Interface edits in an antibody Fv designed against ribosomal protein eL33

The target is large ribosomal subunit protein eL33 from Candidatus Parvarchaeota: MAKIVSYKRGRKTQKMNQAIASIEKVSNREEAGKYIGKRVEIAFSKTSIKGVVVKPHGNRGKVVIRFRRGLPGQAMNREIKLD

The starting binder is an antibody Fv: VH: QVQLQESGPGLVKPSETLSLTCTVSGGSGKNSYYIWGWIRQPPGKGLEWIGSIYYSGNTAYNPSLKSRVTISVDTSKNQFSLKMNSMTAADTAVYYCARAELTSDEENPDQYFWFIDYWGQGTLVTVSS VL: QSALTQPPSVSGAPGQRVAISCTGSSANDADDFYVHWYQQLPRTAPKLLIYGSSNRASGVPDRFSGSQSGTSASLVITGLQPEDEADYFCQSYDIFDRIEVFGTGTKVTVL

Modelled complex:
């Protein structure tokens, strides 16, 4: 299980299409690296947004996820399905 | 500098399985998150991506080839491999291994992209009776 | 299957300028579209020329330049030289479906 912990906006846009996420039972950079390339999906009531883990973030097991579309403002702490 | 070298048979019979290995030598001692890929080029034609394996061990394959392709890594030997089943004459091509590096956009450092920074020399695989 | 579209060939005399287009059919917006260019000299492996749409790889002369507008990219060679006669391929990633896409390739002929 993964959760959004902060947002980033995309290149030359105001879209929040990147996020930093935590992953349950992942607490260091080496373990986070095992998720690189893993596809993710975050679901909302009538839609979902696909993403991919691109790299570890920091040394405490967080990852950077790029999403296909900008995330709505209500994505914080929302559960992310890992593929 | 990093060098990639393909090895494997140059001739494969129809319906048999191609096995190729890419040996990686050189490189940095720095942790970097690479994609390792296989690309082919039929004689006189363009480049076709076959599939890739991420640092994490996750694989991705060209949908048109997915049913007959397996890519694996042997980190103890600095090698990654291609297995392609059910070879036909249409699979005759030069096969390349390649490394892709992840970097950030200078104008938006939080945005990352991949690009191939090193190619192997290529090995011709002919499918013939 | 989506491919990046390139003209099959372009030609120019020594010293002239040639341009090669690379057009995607991807639904990605400009934020997600990075184009890389590879030069393939006759009977050799491709080598990196331009990455991230506009960055020259180490050792690439500045007569090679890349640019992008929307989902279209361009490689420009100014001061064309005989050694530039090669095949040129663009390439991008669809990172969400984990697909690598090559262009159809362009043969540059020096007259």
């Amino acid at each position: 299980m993964a959760k959004i912990v902060s947002y980033k906006r995309g290149r030359k846009t105001q879209k929040m299409n990147q996020a930093i996420a935590s992953i349950e039972k992942v607490s260091n950079r080496e373990e986070a690296g095992k998720y690189i390339g893993k596809r993710v999906e975050i679901a909302f009531s009538k839609t979902s947004i696909k993403g991919v883990v691109v790299k570890p973030h920091g040394n405490r097991g967080k990852v950077v996820i790029r999403f296909r579309r900008g995330l709505p403002g209500q994505a914080m702490n929302r559960e992310i399905k890992l593929d | 500098q990093v060098q990639l070298q393909e090895s494997g048979p140059g001739l494969v019979k129809p319906s048999e399985t191609l096995s190729l290995t890419c040996t990686v030598s050189g490189g940095s001692g720095k942790n970097s998150y690479y994609i390792w890929g296989w690309i082919r080029q039929p004689p006189g034609k363009g480049l076709e991506w076959i599939g890739s394996i991420y640092y994490s061990g996750n694989t991705a394959y060209n949908p048109s080839l997915k049913s007959r392709v397996t890519i694996s890594v042997d980190t103890s030997k600095n090698q990654f491999s291609l297995k392609m089943n059910s070879m036909t004459a249409a699979d005759t091509a030069v096969y390349y291994c390649a490394r892709a590096e992840l970097t950030s956009d200078e104008e938006n450092p939080d945005q990352y992209f991949w690009f191939i920074d090193y190619w192997g020399q290529g090995t011709l695989v002919t499918v013939s009776s | 299957q989506s491919a990046l579209t390139q003209p099959p060939s372009v030609s120019g005399a020594p010293g002239q300028r040639v341009a090669i287009s690379c057009t995607g059919s991807s639904a990605n917006d400009a934020d997600d579209f990075y184009v890389h260019w590879y030069q393939q000299l006759p009977r050799t492996a491709p080598k990196l020329l331009i990455y991230g749409s506009s960055n020259r790889a180490s050792g690439v002369p500045d007569r090679f330049s890349g640019s992008q507008s929307g989902t279209s990219a361009s490689l420009v060679i100014t001061g064309l030289q005989p050694e530039d006669e090669a095949d040129y391929f663009c390439q991008s990633y669809d990172i969400f479906d984990r697909i690598e896409v090559f262009g159809t390739g362009t043969k540059v002929t020096v007259l």

Numbering is sequential along each chain. Binder residues are marked heavy or light, and all others belong to the target. At the outset, CDR-H1 and CDR-H2 cover helical residues Arg29, Gly33 and Lys34, together with nearby Ile36 and Pro56. CDR-H3 and the light chain meet a largely basic surface that includes Lys8, Arg11, Lys55, Arg66 and Arg68.

All structures and binding effects are computed, and none has been tested experimentally. Each mutant is compared with its parent, the best design so far.

Mutant 1 has phenylalanine in place of heavy Ser32, which makes no lasting target contact. With this edit, the binder is expected to bind about as tightly, and the parent stays. The ring rests on Gly33, Ile36 and Pro56, but hydrogen bonds and a salt bridge lost elsewhere may offset that gain.

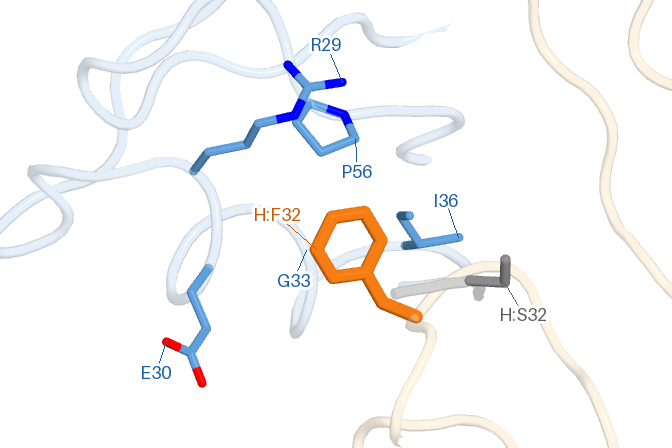
Phenylalanine (new, orange) in place of heavy Ser32 (old, gray, overlaid on the new pose), with target Gly33, Ile36 and Pro56 in blue. Dashes in these pictures mark polar contacts in a single prediction; some don't hold up in repeat predictions, and the text doesn't count them.

Mutant 2 has glycine in place of heavy Ser56 and serine in place of heavy Asp110. The old serine touches Lys34 and hydrogen-bonds to the Ile36 backbone, while the aspartate pairs with Lys8. The edits likely make a tighter binder, which becomes the parent. Glycine only grazes Lys34, and the new serine keeps just a backbone hydrogen bond to Gln18. These sparser contacts do not explain the gain.

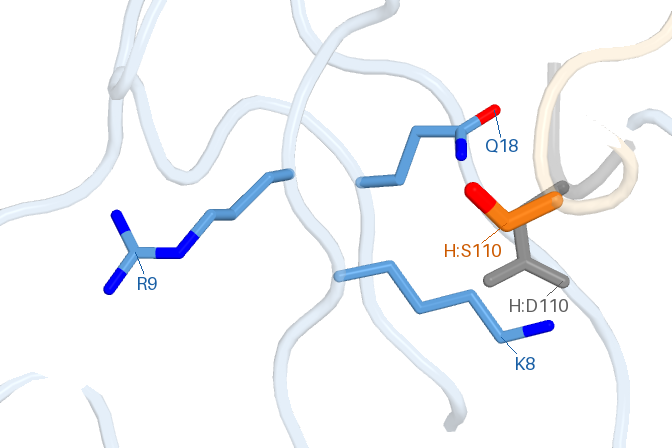
Serine in place of heavy Asp110, with Lys8, Arg9 and Gln18.

Mutant 3 has phenylalanine in place of heavy Tyr33, arginine in place of heavy Tyr54 and tyrosine in place of heavy Trp114. Both old tyrosines lie against Ile36, which the tryptophan brushes. The predicted affinity trails the parent's by far, and the edits are dropped. No reliable pose emerges, so contacts cannot identify the cause.

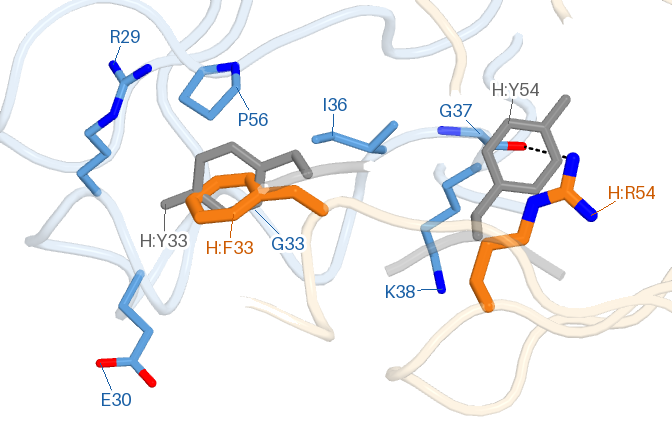
Phenylalanine and arginine in place of heavy Tyr33 and heavy Tyr54, with Arg29, Ile36 and Gly37.

Mutant 4 has phenylalanine in place of light Tyr34, now without steady contact, and tyrosine in place of light Arg98, which hydrogen-bonds to the Gly37 backbone and lies against Arg39. This variant loses predicted affinity and is set aside. The new tyrosine removes a like-charge pairing and adds contacts with Val52 and the Arg39 backbone. However, heavy Tyr54 leaves Ile36, which may outweigh those gains.

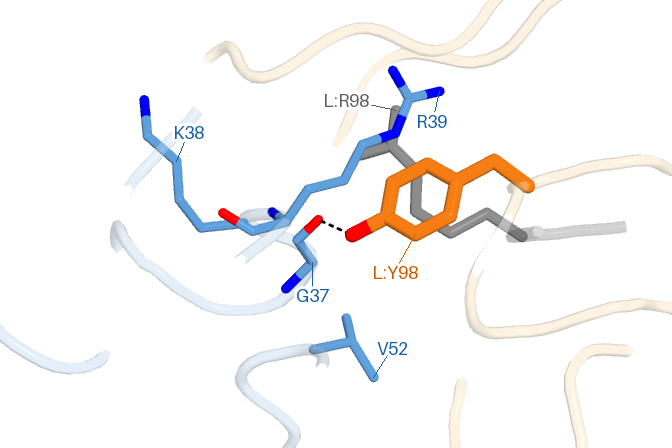
Tyrosine in place of light Arg98, with Gly37, Arg39 and Val52.

Mutant 5 has only phenylalanine in place of heavy Tyr33, which hydrogen-bonds to the Arg29 backbone and covers Gly33, Ile36 and Pro56. In the model it appears to outbind the parent, and the edit is kept. The ring retains that packing and extends it to Arg29 and Glu30. The patch seems to favor a nonpolar ring over one bearing a hydroxyl, which is costly to strip of water.

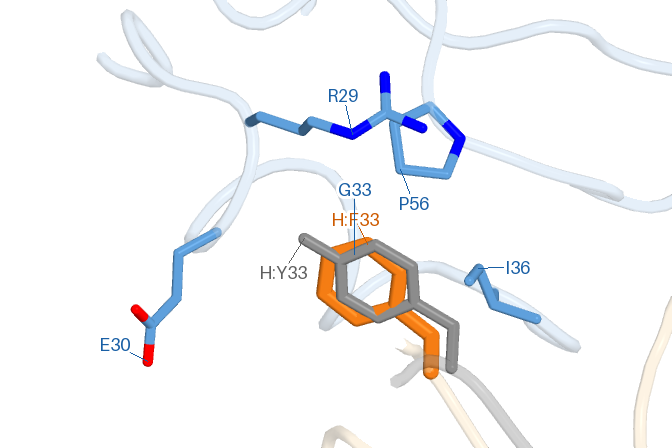
Phenylalanine in place of heavy Tyr33, with Arg29, Glu30, Gly33, Ile36 and Pro56.

Mutant 6 has lysine in place of light Ser54, a CDR-L2 residue away from the target. This binder is predicted to grip about the same, and the parent stands. The lysine also finds no partner, which probably explains the result.

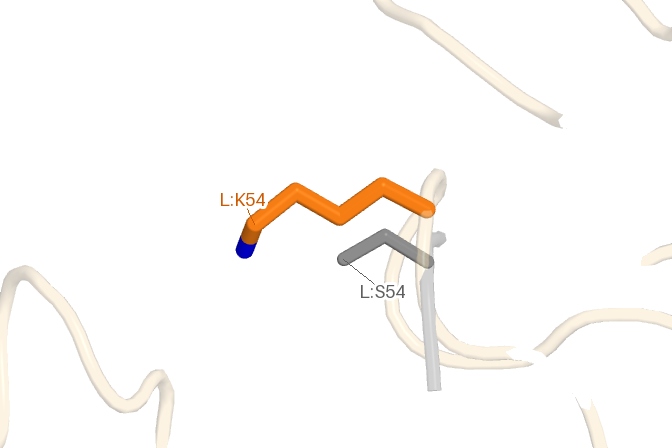
Lysine in place of light Ser54, with no target residue near enough to draw.

Mutant 7 again has phenylalanine in place of heavy Ser32, still without a steady partner. With this edit, the binder is expected to bind less tightly, so serine remains. The ring reaches Arg29, Gly33, Ile36 and Pro56, but the pose shifts and heavy Phe33 loses Glu30, Gly33 and Ile36. The neighboring rings probably compete for one patch, at greater cost than when heavy position 33 holds tyrosine.

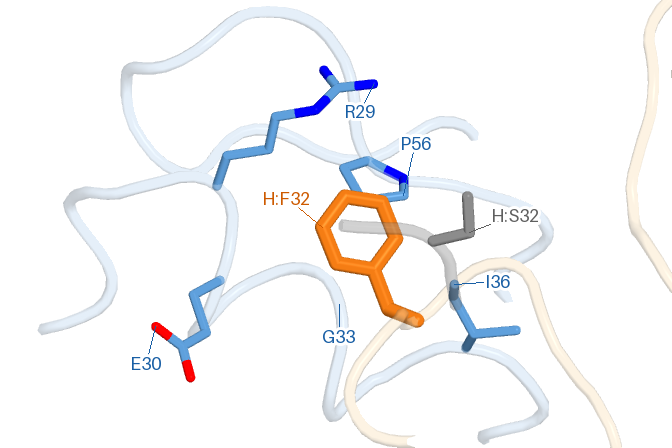
Phenylalanine in place of heavy Ser32, old binder overlaid, with Arg29, Gly33, Ile36 and Pro56.

Mutant 8 has glutamate in place of heavy Ser104, tyrosine in place of heavy Gln111 and arginine in place of light Asp32. The serine is unengaged, the glutamine skims Gln18 and Arg66, and the aspartate pairs with Arg66. The edits likely make a tighter binder, and all three are carried forward. Glutamate forms a salt bridge with Lys55, tyrosine grazes Arg66, and arginine has no stable contact. The new bridge plausibly helps, although its share is not isolated.

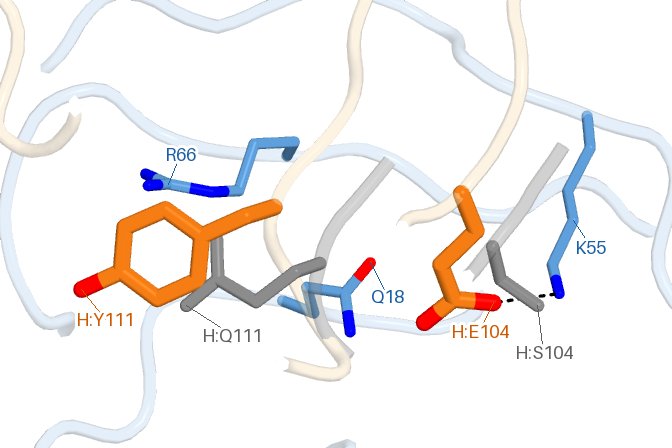
Glutamate and tyrosine in place of heavy Ser104 and heavy Gln111, with Gln18, Lys55 and Arg66.

Mutant 9 has serine in place of heavy Phe33, arginine in place of heavy Tyr111 and asparagine in place of light Arg32. The phenylalanine covers the Ile36 patch, the tyrosine brushes Arg66, and the old arginine is unengaged. The computed affinity trails that of the parent, which is retained. Asparagine hydrogen-bonds to Arg66, but the new arginine finds no partner and serine scarcely reaches Ile36. Lost ring packing is a likely contributor.

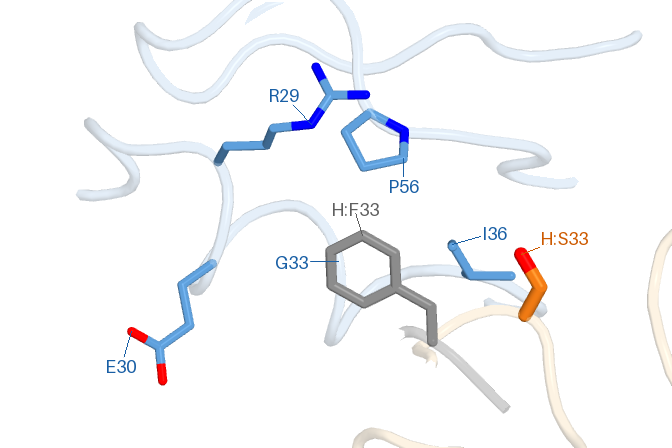
Serine in place of heavy Phe33, with Gly33, Ile36 and Pro56.

Mutant 10 restores tyrosine in place of heavy Phe33, on the Ile36 patch, and serine in place of heavy Gly56, which grazes Lys34. This variant loses a great deal of predicted affinity and is discarded. Tyrosine covers only Ile36 and Pro56, and serine adds no contact. Heavy Tyr54 also leaves Ile36, and heavy Tyr55 loses its hydrogen bond to Glu30, suggesting that the pair unsettles the whole aromatic cluster.

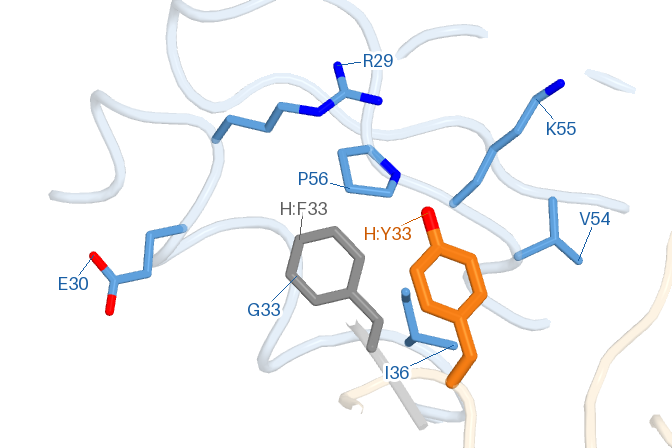
Tyrosine in place of heavy Phe33, with Arg29, Glu30, Ile36 and Pro56.

Mutant 11 has glycine in place of heavy Phe33, on the same patch, and tyrosine in place of heavy Phe115, which has no steady contact. The modeled binder appears to underperform the parent by a wide margin, and neither edit is kept. Glycine hardly meets Ile36, the new tyrosine stays unengaged, and heavy Tyr55 again loses its bond to Glu30. The missing ring is the likelier cause, though the edits are not separated.

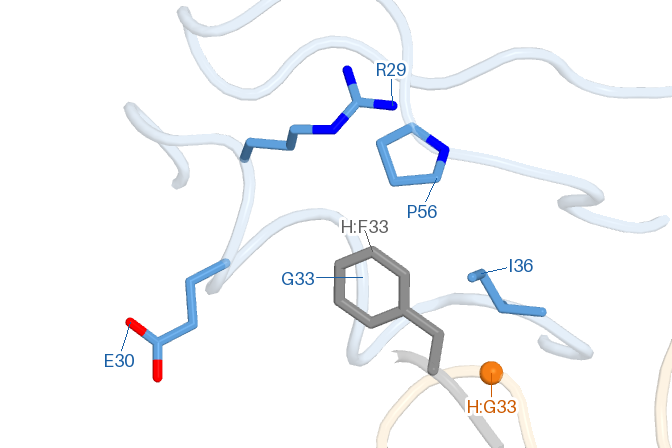
Glycine in place of heavy Phe33, with Gly33, Ile36 and Pro56.

Mutant 12 has arginine in place of heavy Tyr111, which brushes Arg66, and isoleucine in place of light Glu100, which has no lasting contact. This binder is predicted to grip the target better and becomes the parent. The arginine sits near like-charged Arg11 and the isoleucine finds no partner, so their own contacts offer no explanation. The benefit may be indirect, since heavy Glu104 gains a salt bridge to Lys8.

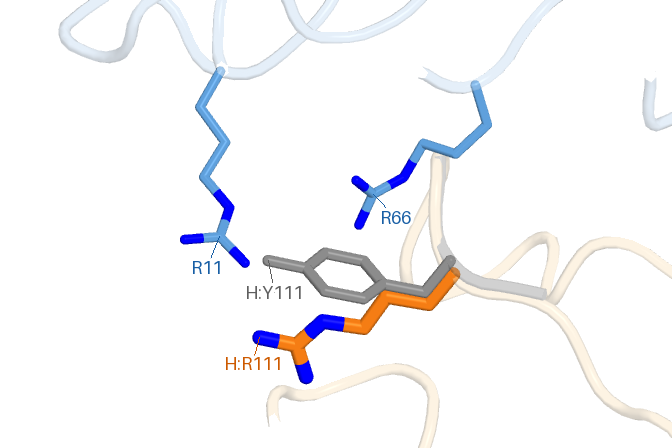
Arginine in place of heavy Tyr111, with Arg11 and Arg66.

Mutant 13 has aspartate in place of heavy Asn108, now unengaged. With this edit, the binder is expected to bind about as tightly, and the parent stays. The aspartate only skims Arg11, probably too loosely to profit from the opposite charge.

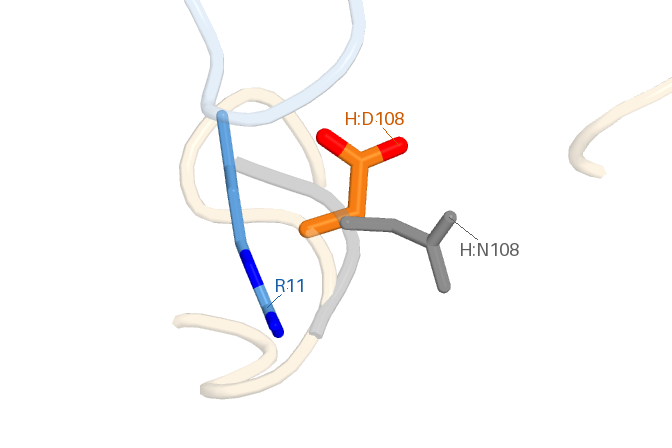
Aspartate in place of heavy Asn108, with Arg11.

Mutant 14 has leucine in place of heavy Tyr55, lysine in place of heavy Glu104 and histidine in place of heavy Tyr112. The first tyrosine hydrogen-bonds to Glu30 and covers Gly33 and Lys34, the glutamate bridges Lys8 and Lys55, and the second tyrosine meets Gln18, Val54 and Arg66. The edits likely make a looser binder and are dropped. Leucine touches only Gly33, histidine only Lys55, and lysine nothing steadily. Reversing a charge beside two lysines probably hurts, as may the lost tyrosine contacts.

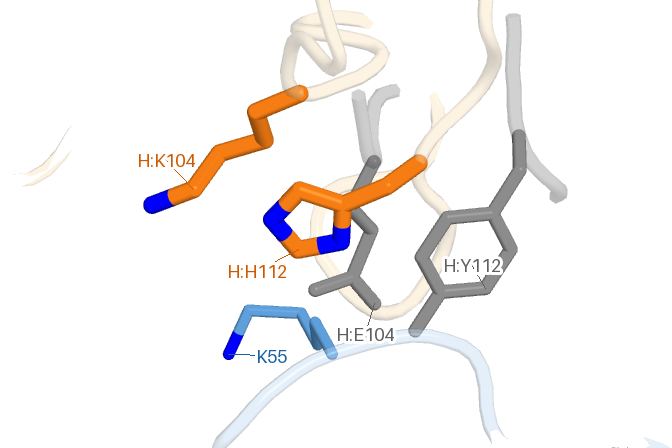
Lysine and histidine in place of heavy Glu104 and heavy Tyr112, old binder overlaid, with Lys55.

Mutant 15 has phenylalanine in place of heavy Ser32 and aspartate in place of heavy Asn108, both unengaged positions. The predicted affinity trails that of the parent, which is retained. The aspartate finds no partner, while the new ring covers the Ile36 patch and heavy Phe33 loses Gly33 and Pro56. As aspartate alone is neutral, competition between the rings is again the probable cause.

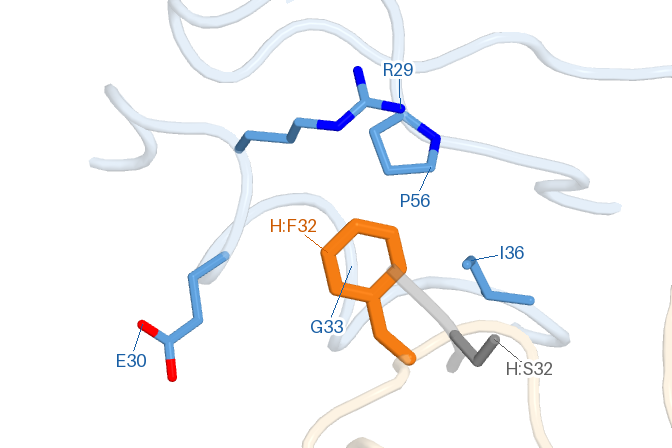
Phenylalanine in place of heavy Ser32, old binder overlaid, with Arg29, Gly33, Ile36 and Pro56.

The best design is mutant 12, predicted to bind far better than the start. It carries heavy Phe33, heavy Gly56, heavy Glu104, heavy Ser110, heavy Arg111, light Arg32 and light Ile100.

Its sequence is: VH: QVQLQESGPGLVKPSETLSLTCTVSGGSGKNSFYIWGWIRQPPGKGLEWIGSIYYGGNTAYNPSLKSRVTISVDTSKNQFSLKMNSMTAADTAVYYCARAELTEDEENPSRYFWFIDYWGQGTLVTVSS VL: QSALTQPPSVSGAPGQRVAISCTGSSANDADRFYVHWYQQLPRTAPKLLIYGSSNRASGVPDRFSGSQSGTSASLVITGLQPEDEADYFCQSYDIFDRIIVFGTGTKVTVL

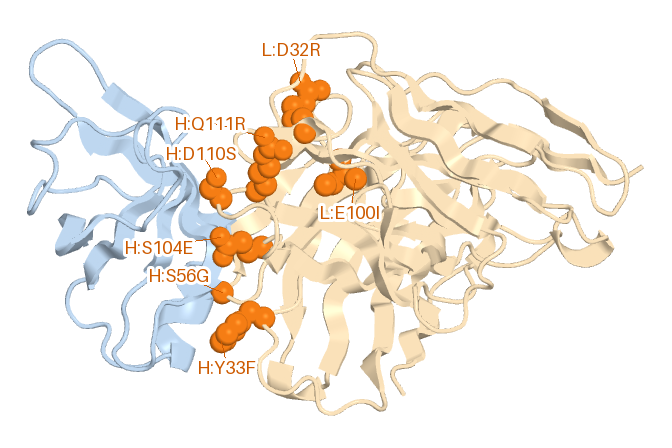
The final complex, with the target pale blue, the binder pale orange and side chains that differ from the start as orange spheres.

The predictions favor a nonpolar ring against Arg29, Gly33, Ile36 and Pro56, best supplied here by heavy Phe33. Beside it, heavy Tyr54 rests on Ile36 and heavy Tyr55 hydrogen-bonds to Glu30. On the basic surface, the favored design places an acid at heavy position 104 between Lys8 and Lys55, with heavy Tyr112 and light Phe96 against Arg66 and light Arg98 bonded to the Gly37 backbone. Of the retained edits, only heavy Phe33 is tested alone, so the others are supported as combinations.

The predictions disfavor a small residue or tyrosine at heavy position 33, a competing ring at heavy position 32, and combinations that pull heavy Tyr54 or heavy Tyr55 from their partners. Charges added without a close partner, as at light position 54 and heavy position 108, bring no expected gain on their own.